The starting design was an 80-residue minibinder that lay against its target, a thioesterase domain-containing protein from Xylariaceae, with three helices and a short strand.

Target sequence, possibly one domain of the full protein: MHGGCISTVFDICTTFPLQMISRPGFWQYGGVSRTLNVTYLRPVRVGTTVDIECEVVHAGQRLSSLRGVMRAATTDGTEGPVLAICEHNKANTDPPAPKL

Starting binder: QEDLDAVLASFQRFLLKILGIRRTVNREALARYLDPDESEEEKRERVARLRRAAKRARARLRELAERHGFPAASEDAFDQ

Computed backbone of the complex, before any changes:
């Protein structure tokens, strides 16, 4: 799997849980990426199944920190080796919610 | 809640079929960000936003998969 493909997968997959908690004035439009840092530890072959664990480490009014870990999938329930990790930081672009 | 789970399940099926990705999300950490006084209308709007975001994400990921030669991307697996 090409490195640009892996980074795009992390971008989308780590942003998704942020969209799950959005509301007007709080990440309604998903913000914009300030950083997307991917560390490639092992090759990811096309046609192999991977596990991606995604986490919102922190979501404030202006900034969020998202994390992703990609592992080789196993069929026996054991945790496979880490293939890549991602740190994804975003800035909220929502206007403030009207109070009145 | 159950409508939100349905959107998640549909997106998870897409990820697995097109890209071979099993995705998990730490949902316990997300609960602290939800408004406990959220109305049913606000909840429906949040689910609708997520559904649209998932649709856009699937379109981007399908295009990516086609560019990188993933076999299932060319089979129209989600045209039904």
């Amino acid at each position: 799997m090409h490195g640009g493909c892996i980074s795009t997968v992390f971008d989308i997959c780590t942003t998704f849980p942020l969209q799950m908690i959005s509301r007007p004035g709080f990440w309604q439009y998903g913000g914009v990426s300030r950083t997307l840092n991917v560390t490639y530890l092992r090759p990811v072959r096309v046609g192999t199944t991977v596990d991606i664990e995604c986490e919102v480490v922190h979501a404030g009014q202006r900034l969020s920190s998202l994390r992703g870990v990609m592992r080789a999938a196993t069929t026996d329930g054991t945790e496979g080796p880490v293939l890549a990790i991602c740190e994804h930081n975003k800035a909220n672009t929502d206007p403030p919610a009207p109070k009145l | 809640q159950e409508d939100l789970d349905a959107v998640l399940a549909s997106f998870q099926r897409f990820l697995l079929k097109i890209l071979g990705i099993r995705r998990t999300v730490n949902r316990e950490a997300l609960a602290r960000y939800l408004d406990p006084d959220e109305s049913e209308e606000e909840k429906r709007e949040r689910v609708a936003r997520l559904r649209r975001a998932a649709k856009r994400a699937r379109a981007r990921l399908r295009e990516l998969a086609e560019r990188h030669g993933f076999p299932a991307a060319s089979e129209d697996a989600f045209d039904q």

The binder's strand and flanking loops, Gly20 to Asn26, paired backbone to backbone with target Val50, Ile52 and Cys54. Its helices covered a largely hydrophobic helical surface that included target Ile12, Cys13, Phe16, Met20 and Ile21. Salt bridges joined binder Arg22 to target Asp51 and binder Arg60 to target Asp11.

All structures and effects on binding here were computed, so they are plausible estimates rather than measurements. Each round made replacements in the best design so far, called the template.

Round 1 made the single replacement Arg46Thr, and predicted affinity decreased. From the binder's third helix, the arginine had hydrogen-bonded to the backbone of target Met20 and rested against target Ile21. Threonine only grazed that region, probably because it was too short to reach.

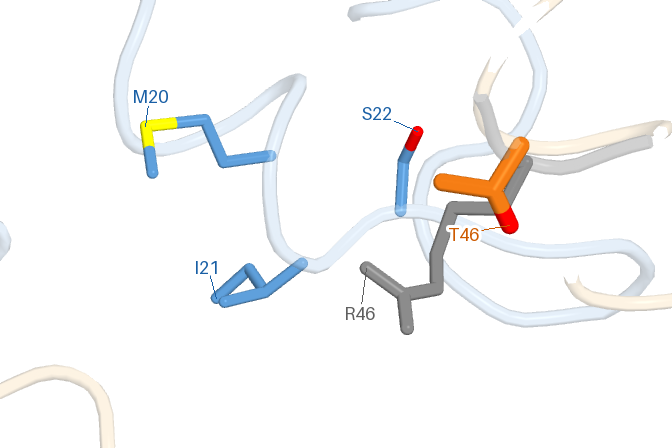
Arg46Thr is shown near target Met20, Ile21 and Ser22, with the old side chain gray, the new one orange and target residues blue. In every panel, a dashed line is a polar contact in that particular model; a bond that most other predictions lack is treated as absent in the text.

Round 2 combined Leu30Ile, Leu50His and Leu64Asp, and came out far behind in the prediction. Binder Leu30 and Leu50 had covered the patch around target Met20, while binder Leu64 had touched target Cys5 and Thr8. The variant could not be placed reliably, so its contacts are unknown. Putting polar or charged groups at two leucine packing sites is a plausible cause.

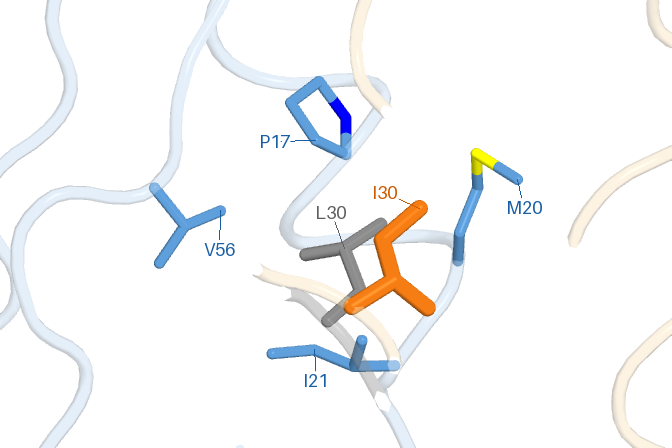
Leu30Ile is shown with target Pro17, Met20, Ile21 and Val56.

In round 3, Leu8Trp, Phe11Trp and Arg46Met were expected to reduce affinity greatly. Leu8 and Phe11, in the binder's first helix, had both leaned on target Phe16. Again no trustworthy arrangement emerged. Two tryptophans may have crowded the site, and methionine cannot donate arginine's side-chain hydrogen bond.

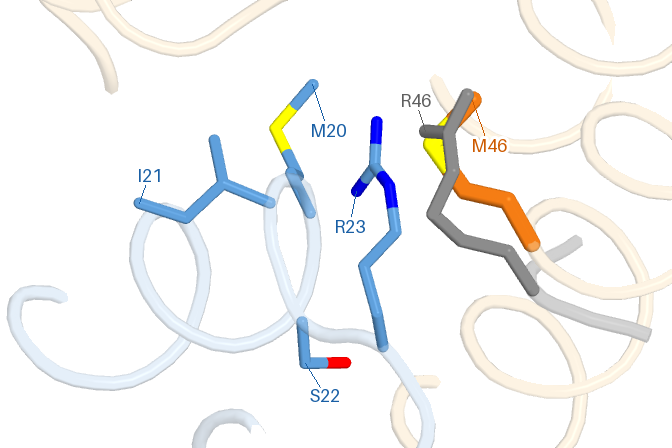
Arg46Met appears beside target Met20, Ile21, Ser22 and Arg23.

Round 4 introduced Ile21Val, Leu30Phe and Leu61Asn, and predicted affinity decreased sharply. Binder Ile21 had nestled among target Val9, Val50 and Ile52, and binder Leu61 against target Ile12. Shrinking one hydrophobic residue, enlarging another and making a third polar may have spoiled the fit, but the modelled complex was too uncertain to say.

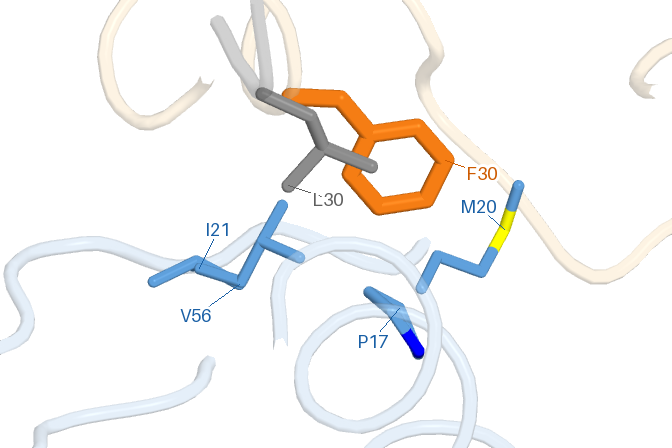
Leu30Phe is drawn with target Pro17, Met20, Ile21 and Val56.

With Leu16Ser, Arg22Ala and Leu50Tyr, round 5 fell far behind in the prediction. Alanine at binder strand position 22 gave up the salt bridge to target Asp51, the packing against target Thr49 and a backbone bond to target Ile52. Binder Arg23 took over that bond and left target Cys13 and Phe16, suggesting that the strand had slipped. The tyrosine kept leucine's partners, and binder position 16 had made little contact anyway.

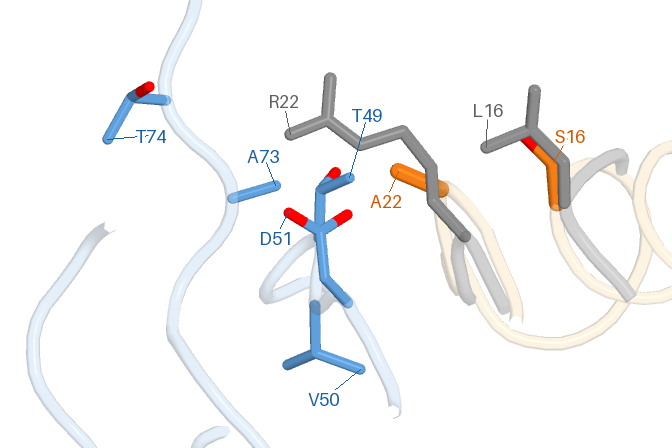
Arg22Ala and Leu16Ser are shown near target Thr49, Val50 and Asp51.

Round 6 brought Ala6Thr, Gly20Gln and Leu30Val, and predicted affinity increased. In the loop before the binder's strand, glutamine kept the backbone bond to target Val50 and added contact with target Gly47. In the second helix, the smaller valine held target Met20 and Ile21 but let go of target Pro17 and Val56. Binder position 6 had no lasting contact in either form. The added loop contact may have helped, though no replacement was tested alone. All three entered the template.

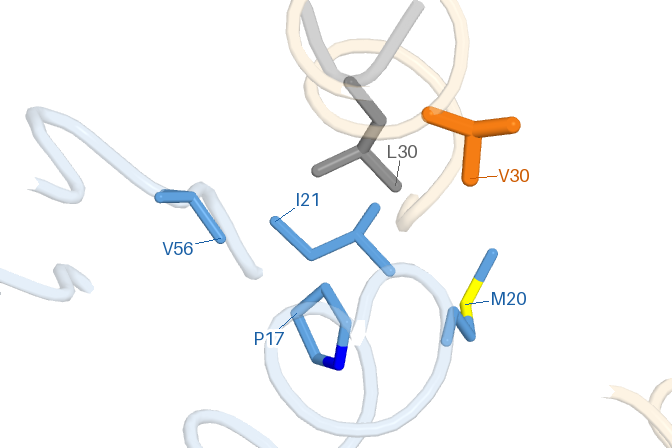
Leu30Val appears with target Pro17, Met20, Ile21 and Val56.

Phe11Val, Leu19His and Arg32Ala, in round 7, were expected to reduce affinity substantially. Valine still reached target Phe16, but binder Leu8 no longer did. Alanine removed a hydrogen bond from the second helix to the backbone of target Val56, and histidine lost leucine's faint contact with target Met1 and Val9. Thinner packing and the missing bond could both have contributed.

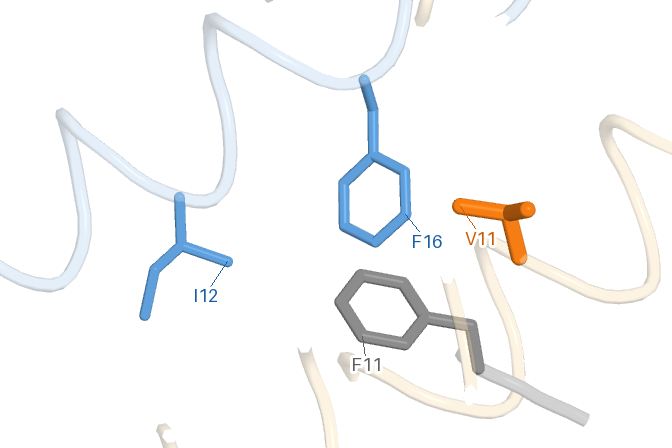
Phe11Val is shown beside target Ile12 and Phe16.

Round 8 tried Arg23Val, Ala29Ser and Ala54Leu, and came out ahead in the prediction. In the template, binder Arg23 had only brushed target Ile52, whereas valine, whose branched shape suits strands, settled against target Cys13. The serine added a hydrogen bond to the backbone of target Val56 and contact with target Glu55. Leucine offered target Phe16 a larger nonpolar partner, and binder Val25 also reached that ring. Any of these might explain the gain, and all three replacements were carried forward.

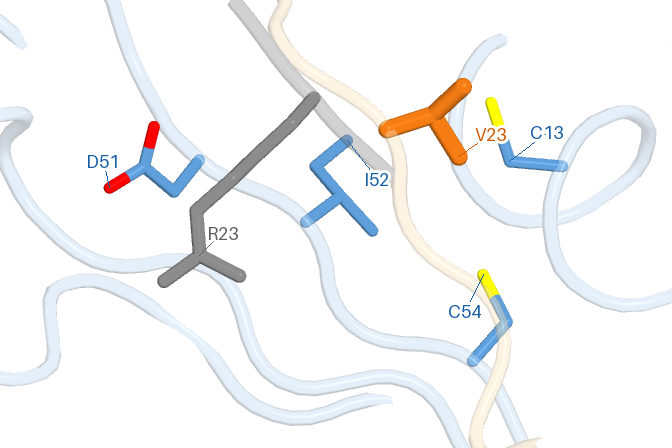
Arg23Val is drawn with target Cys13, Asp51, Ile52 and Cys54.

After Leu15Trp, Arg22Asn and Arg60Trp in round 9, predicted affinity decreased steeply. Binder Trp15 gained packing against target Val9, Ile12 and Cys13, but the salt bridges to target Asp51 and Asp11 both disappeared. Asparagine still made a hydrogen bond to target Asp51. A neutral bond and extra hydrophobic contact apparently could not make up for the lost charge pairs.

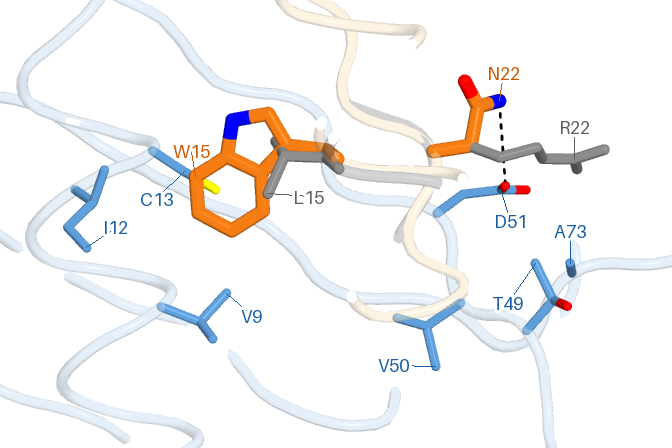
Arg22Asn and Leu15Trp are shown with target Val9, Ile12, Cys13 and Asp51.

Round 10 made Leu15Tyr, Tyr33Trp and Phe70Leu, and landed far behind in the prediction. Tyr33, in the binder's second helix, had touched target Phe26 and hydrogen-bonded to the backbone of target Ala59. Tryptophan, bulkier and lacking the hydroxyl, lost both interactions, which may have been costly. Binder Tyr15 hardly met the target, while binder Leu70 picked up target Val46.

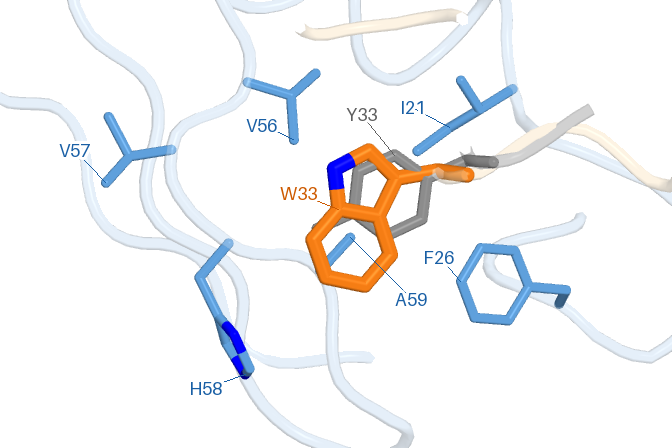
Tyr33Trp appears among target Ile21, Phe26, Val56, His58 and Ala59.

Round 11 joined Gln20Thr and Arg32Ile with Tyr33Trp, a set expected to reduce affinity greatly. Tryptophan lost the same interactions as before, and isoleucine could not reproduce arginine's hydrogen bonds to the backbone of target Val56 and Val57. Threonine traded contact with target Gly47 for a backbone bond to target Thr48. The repeated decline suggested a preference for tyrosine at binder position 33, although tryptophan was never tested by itself.

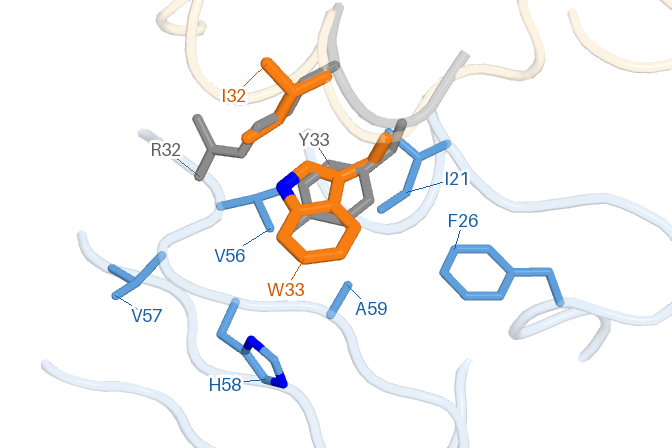
Tyr33Trp and Arg32Ile are shown near target Phe26, Val56, Val57 and Ala59.

For Phe11Lys, Leu16His and Arg22Lys in round 12, predicted affinity decreased by a wide margin. Binder Lys11 abandoned target Phe16, a nonpolar ring that had suited phenylalanine. Binder Lys22 kept the backbone pairing but formed no salt bridge with target Asp51, so positive charge alone did not preserve that interaction here. The histidine lost only a glancing contact with target Thr49.

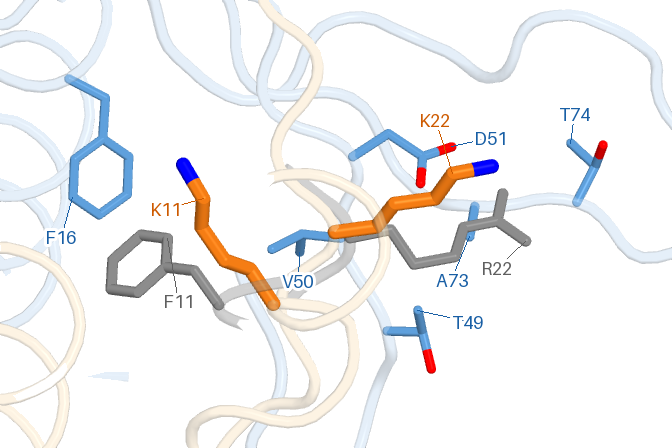
Arg22Lys and Phe11Lys are drawn with target Phe16, Thr49, Val50 and Asp51.

Round 13 used Arg32Ser, Leu54Met and Leu64Gln, and came out behind in the prediction. Serine dropped the bonds to target Val56 and Val57. In the third helix, glutamine kept target Thr8 but lost target Cys5, and methionine stayed on target Phe16 while binder Val25 and Leu50 left it. These scattered losses seemingly outweighed new contacts made by binder Phe11 and Gln20.

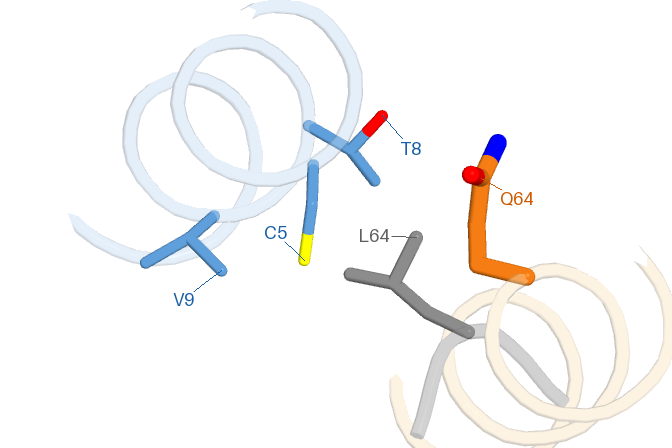
Leu64Gln is shown beside target Cys5, Thr8 and Val9.

Phe14Ile, alone in round 14, was expected to enhance affinity. Neither side chain at this first-helix position made steady contact with the target, so the effect was presumably indirect. Nearby, binder Phe11 gained target Ile12 and Cys13, and binder Leu15 regained target Cys13. The smaller residue may have let the helix settle more snugly. Ile14 became part of the template.

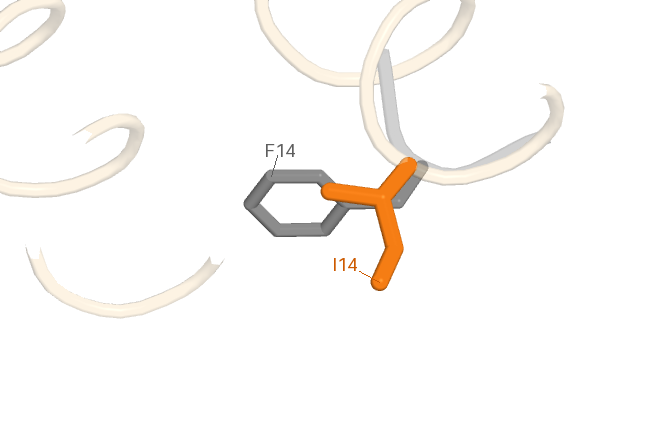
Phe14Ile is shown with no target residue close enough to be drawn.

Round 15 introduced Gln20Pro, Asn26Glu and Leu61Val, and predicted affinity decreased sharply. Proline, which restricts the backbone and cannot donate a hydrogen bond, lost the bond to target Gly47. The glutamate kept asparagine's contacts but put a negative charge beside target Glu55, while valine still touched target Ile12. Loop strain and charge repulsion are both reasonable suspects.

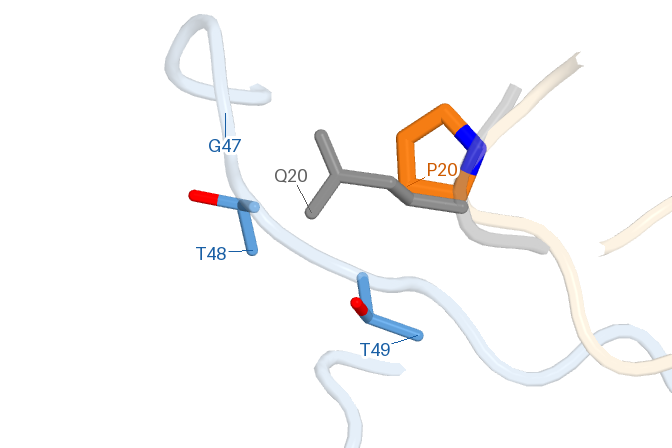
Gln20Pro appears next to target Gly47, Thr48 and Thr49.

In round 16, Thr24Ser, Ala73Pro and Glu75Asp came out about level in the prediction, and the template was kept. Serine preserved the strand's backbone bonds to target Ile52 and Cys54. The two binder loop positions had no stable target contact before or after.

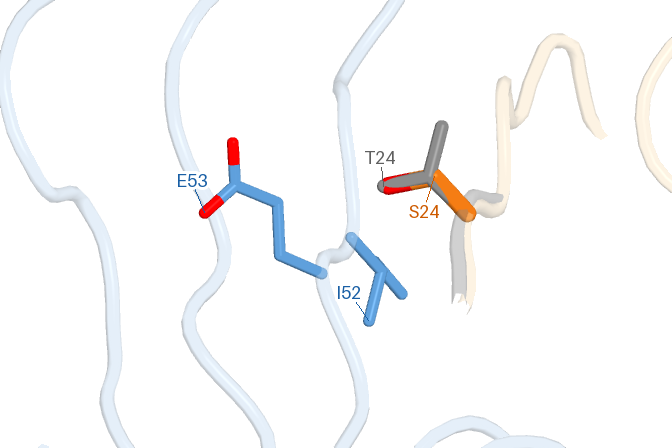
Thr24Ser is shown with target Ile52 and Glu53.

Round 17 paired Thr24Ser with Glu41Ala and Ala72Ser, leaving predicted affinity essentially unchanged. The strand pairing again survived, and binder positions 41 and 72 did not engage the target. None of the replacements was adopted.

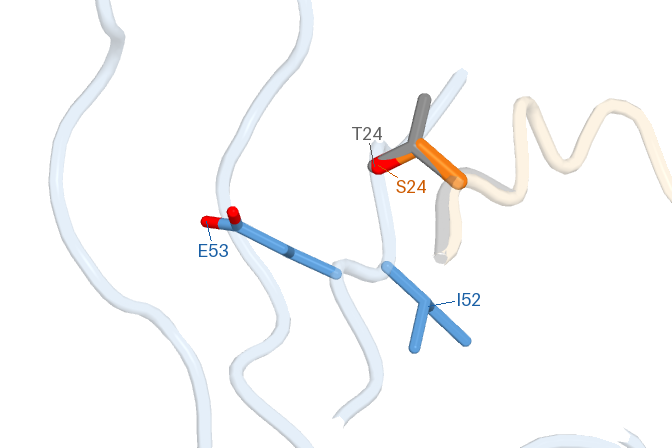
Thr24Ser is drawn beside target Ile52 and Glu53.

Round 18 tested Thr24Ser alone, and it too roughly tied in the prediction, so the template stayed. This position held target Ile52 and Cys54 through its backbone, which probably explains why threonine's methyl group was dispensable.

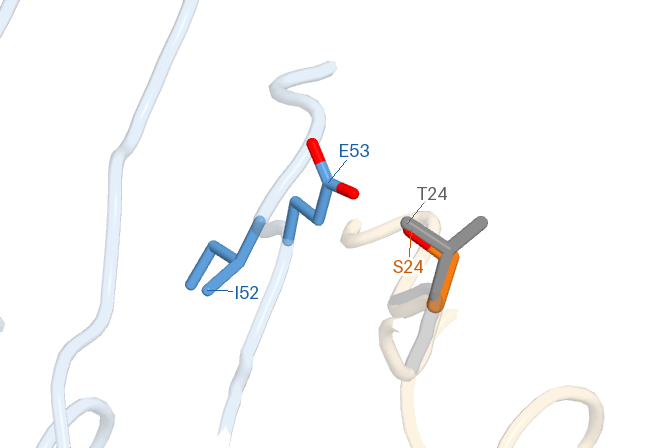
Thr24Ser appears near target Ile52 and Glu53.

Leu4Phe, Arg22Ile and Arg49Ala, in round 19, were expected to reduce affinity greatly. Isoleucine maintained the strand pairing but lost the salt bridge to target Asp51. Alanine removed a hydrogen bond to the backbone of target Ser22 and packing against target Arg23. The phenylalanine gained firmer contact with target Met20, apparently too little to compensate.

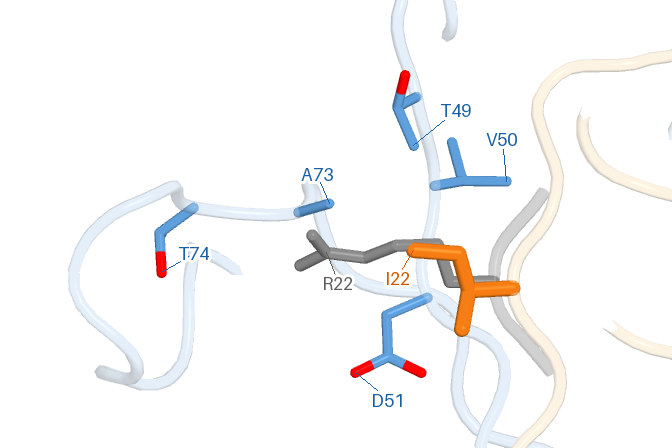
Arg22Ile is shown with target Thr49, Val50 and Asp51.

The best design overall was the template from round 14, carrying Ala6Thr, Phe14Ile, Gly20Gln, Arg23Val, Ala29Ser, Leu30Val and Ala54Leu. It came out far ahead of the starting design in the prediction, and its interface was modelled with confidence.

Final binder: QEDLDTVLASFQRILLKILQIRVTVNRESVARYLDPDESEEEKRERVARLRRALKRARARLRELAERHGFPAASEDAFDQ

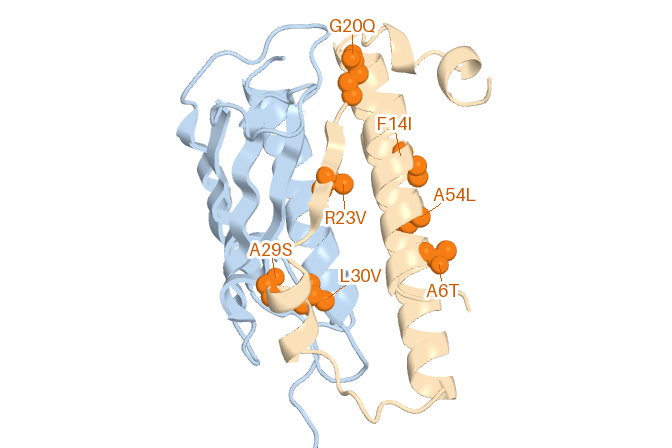
The final complex is shown with the target pale blue, the binder pale orange and side chains that differ from the start as orange spheres.

For this target, the predictions favored a binder strand paired with target Val50 to Cys54, carrying compact hydrophobic residues at binder positions 21 and 23 and arginine at 22 to meet target Asp51. Every variant lacking that arginine fell far behind, although each had other replacements too. Binder position 24 accepted threonine or serine. Against the target's helical surface, the favored design used binder Phe11, leucines at 8, 15, 50, 54, 61 and 64, and Val30. Just off the interface, isoleucine was preferred to phenylalanine at binder position 14, the only gain traced to a single replacement.

Around this hydrophobic center, the predictions favored polar groups that reached the target's backbone, namely binder Gln20, Ser29, Arg32, Tyr33, Arg46 and Arg49, along with binder Arg60 opposite target Asp11. They argued against shortening binder Arg46 to threonine. Less directly, through combined replacements, they also argued against removing the other interface arginines, putting polar residues at the hydrophobic packing sites, or exchanging well-placed side chains for tryptophan.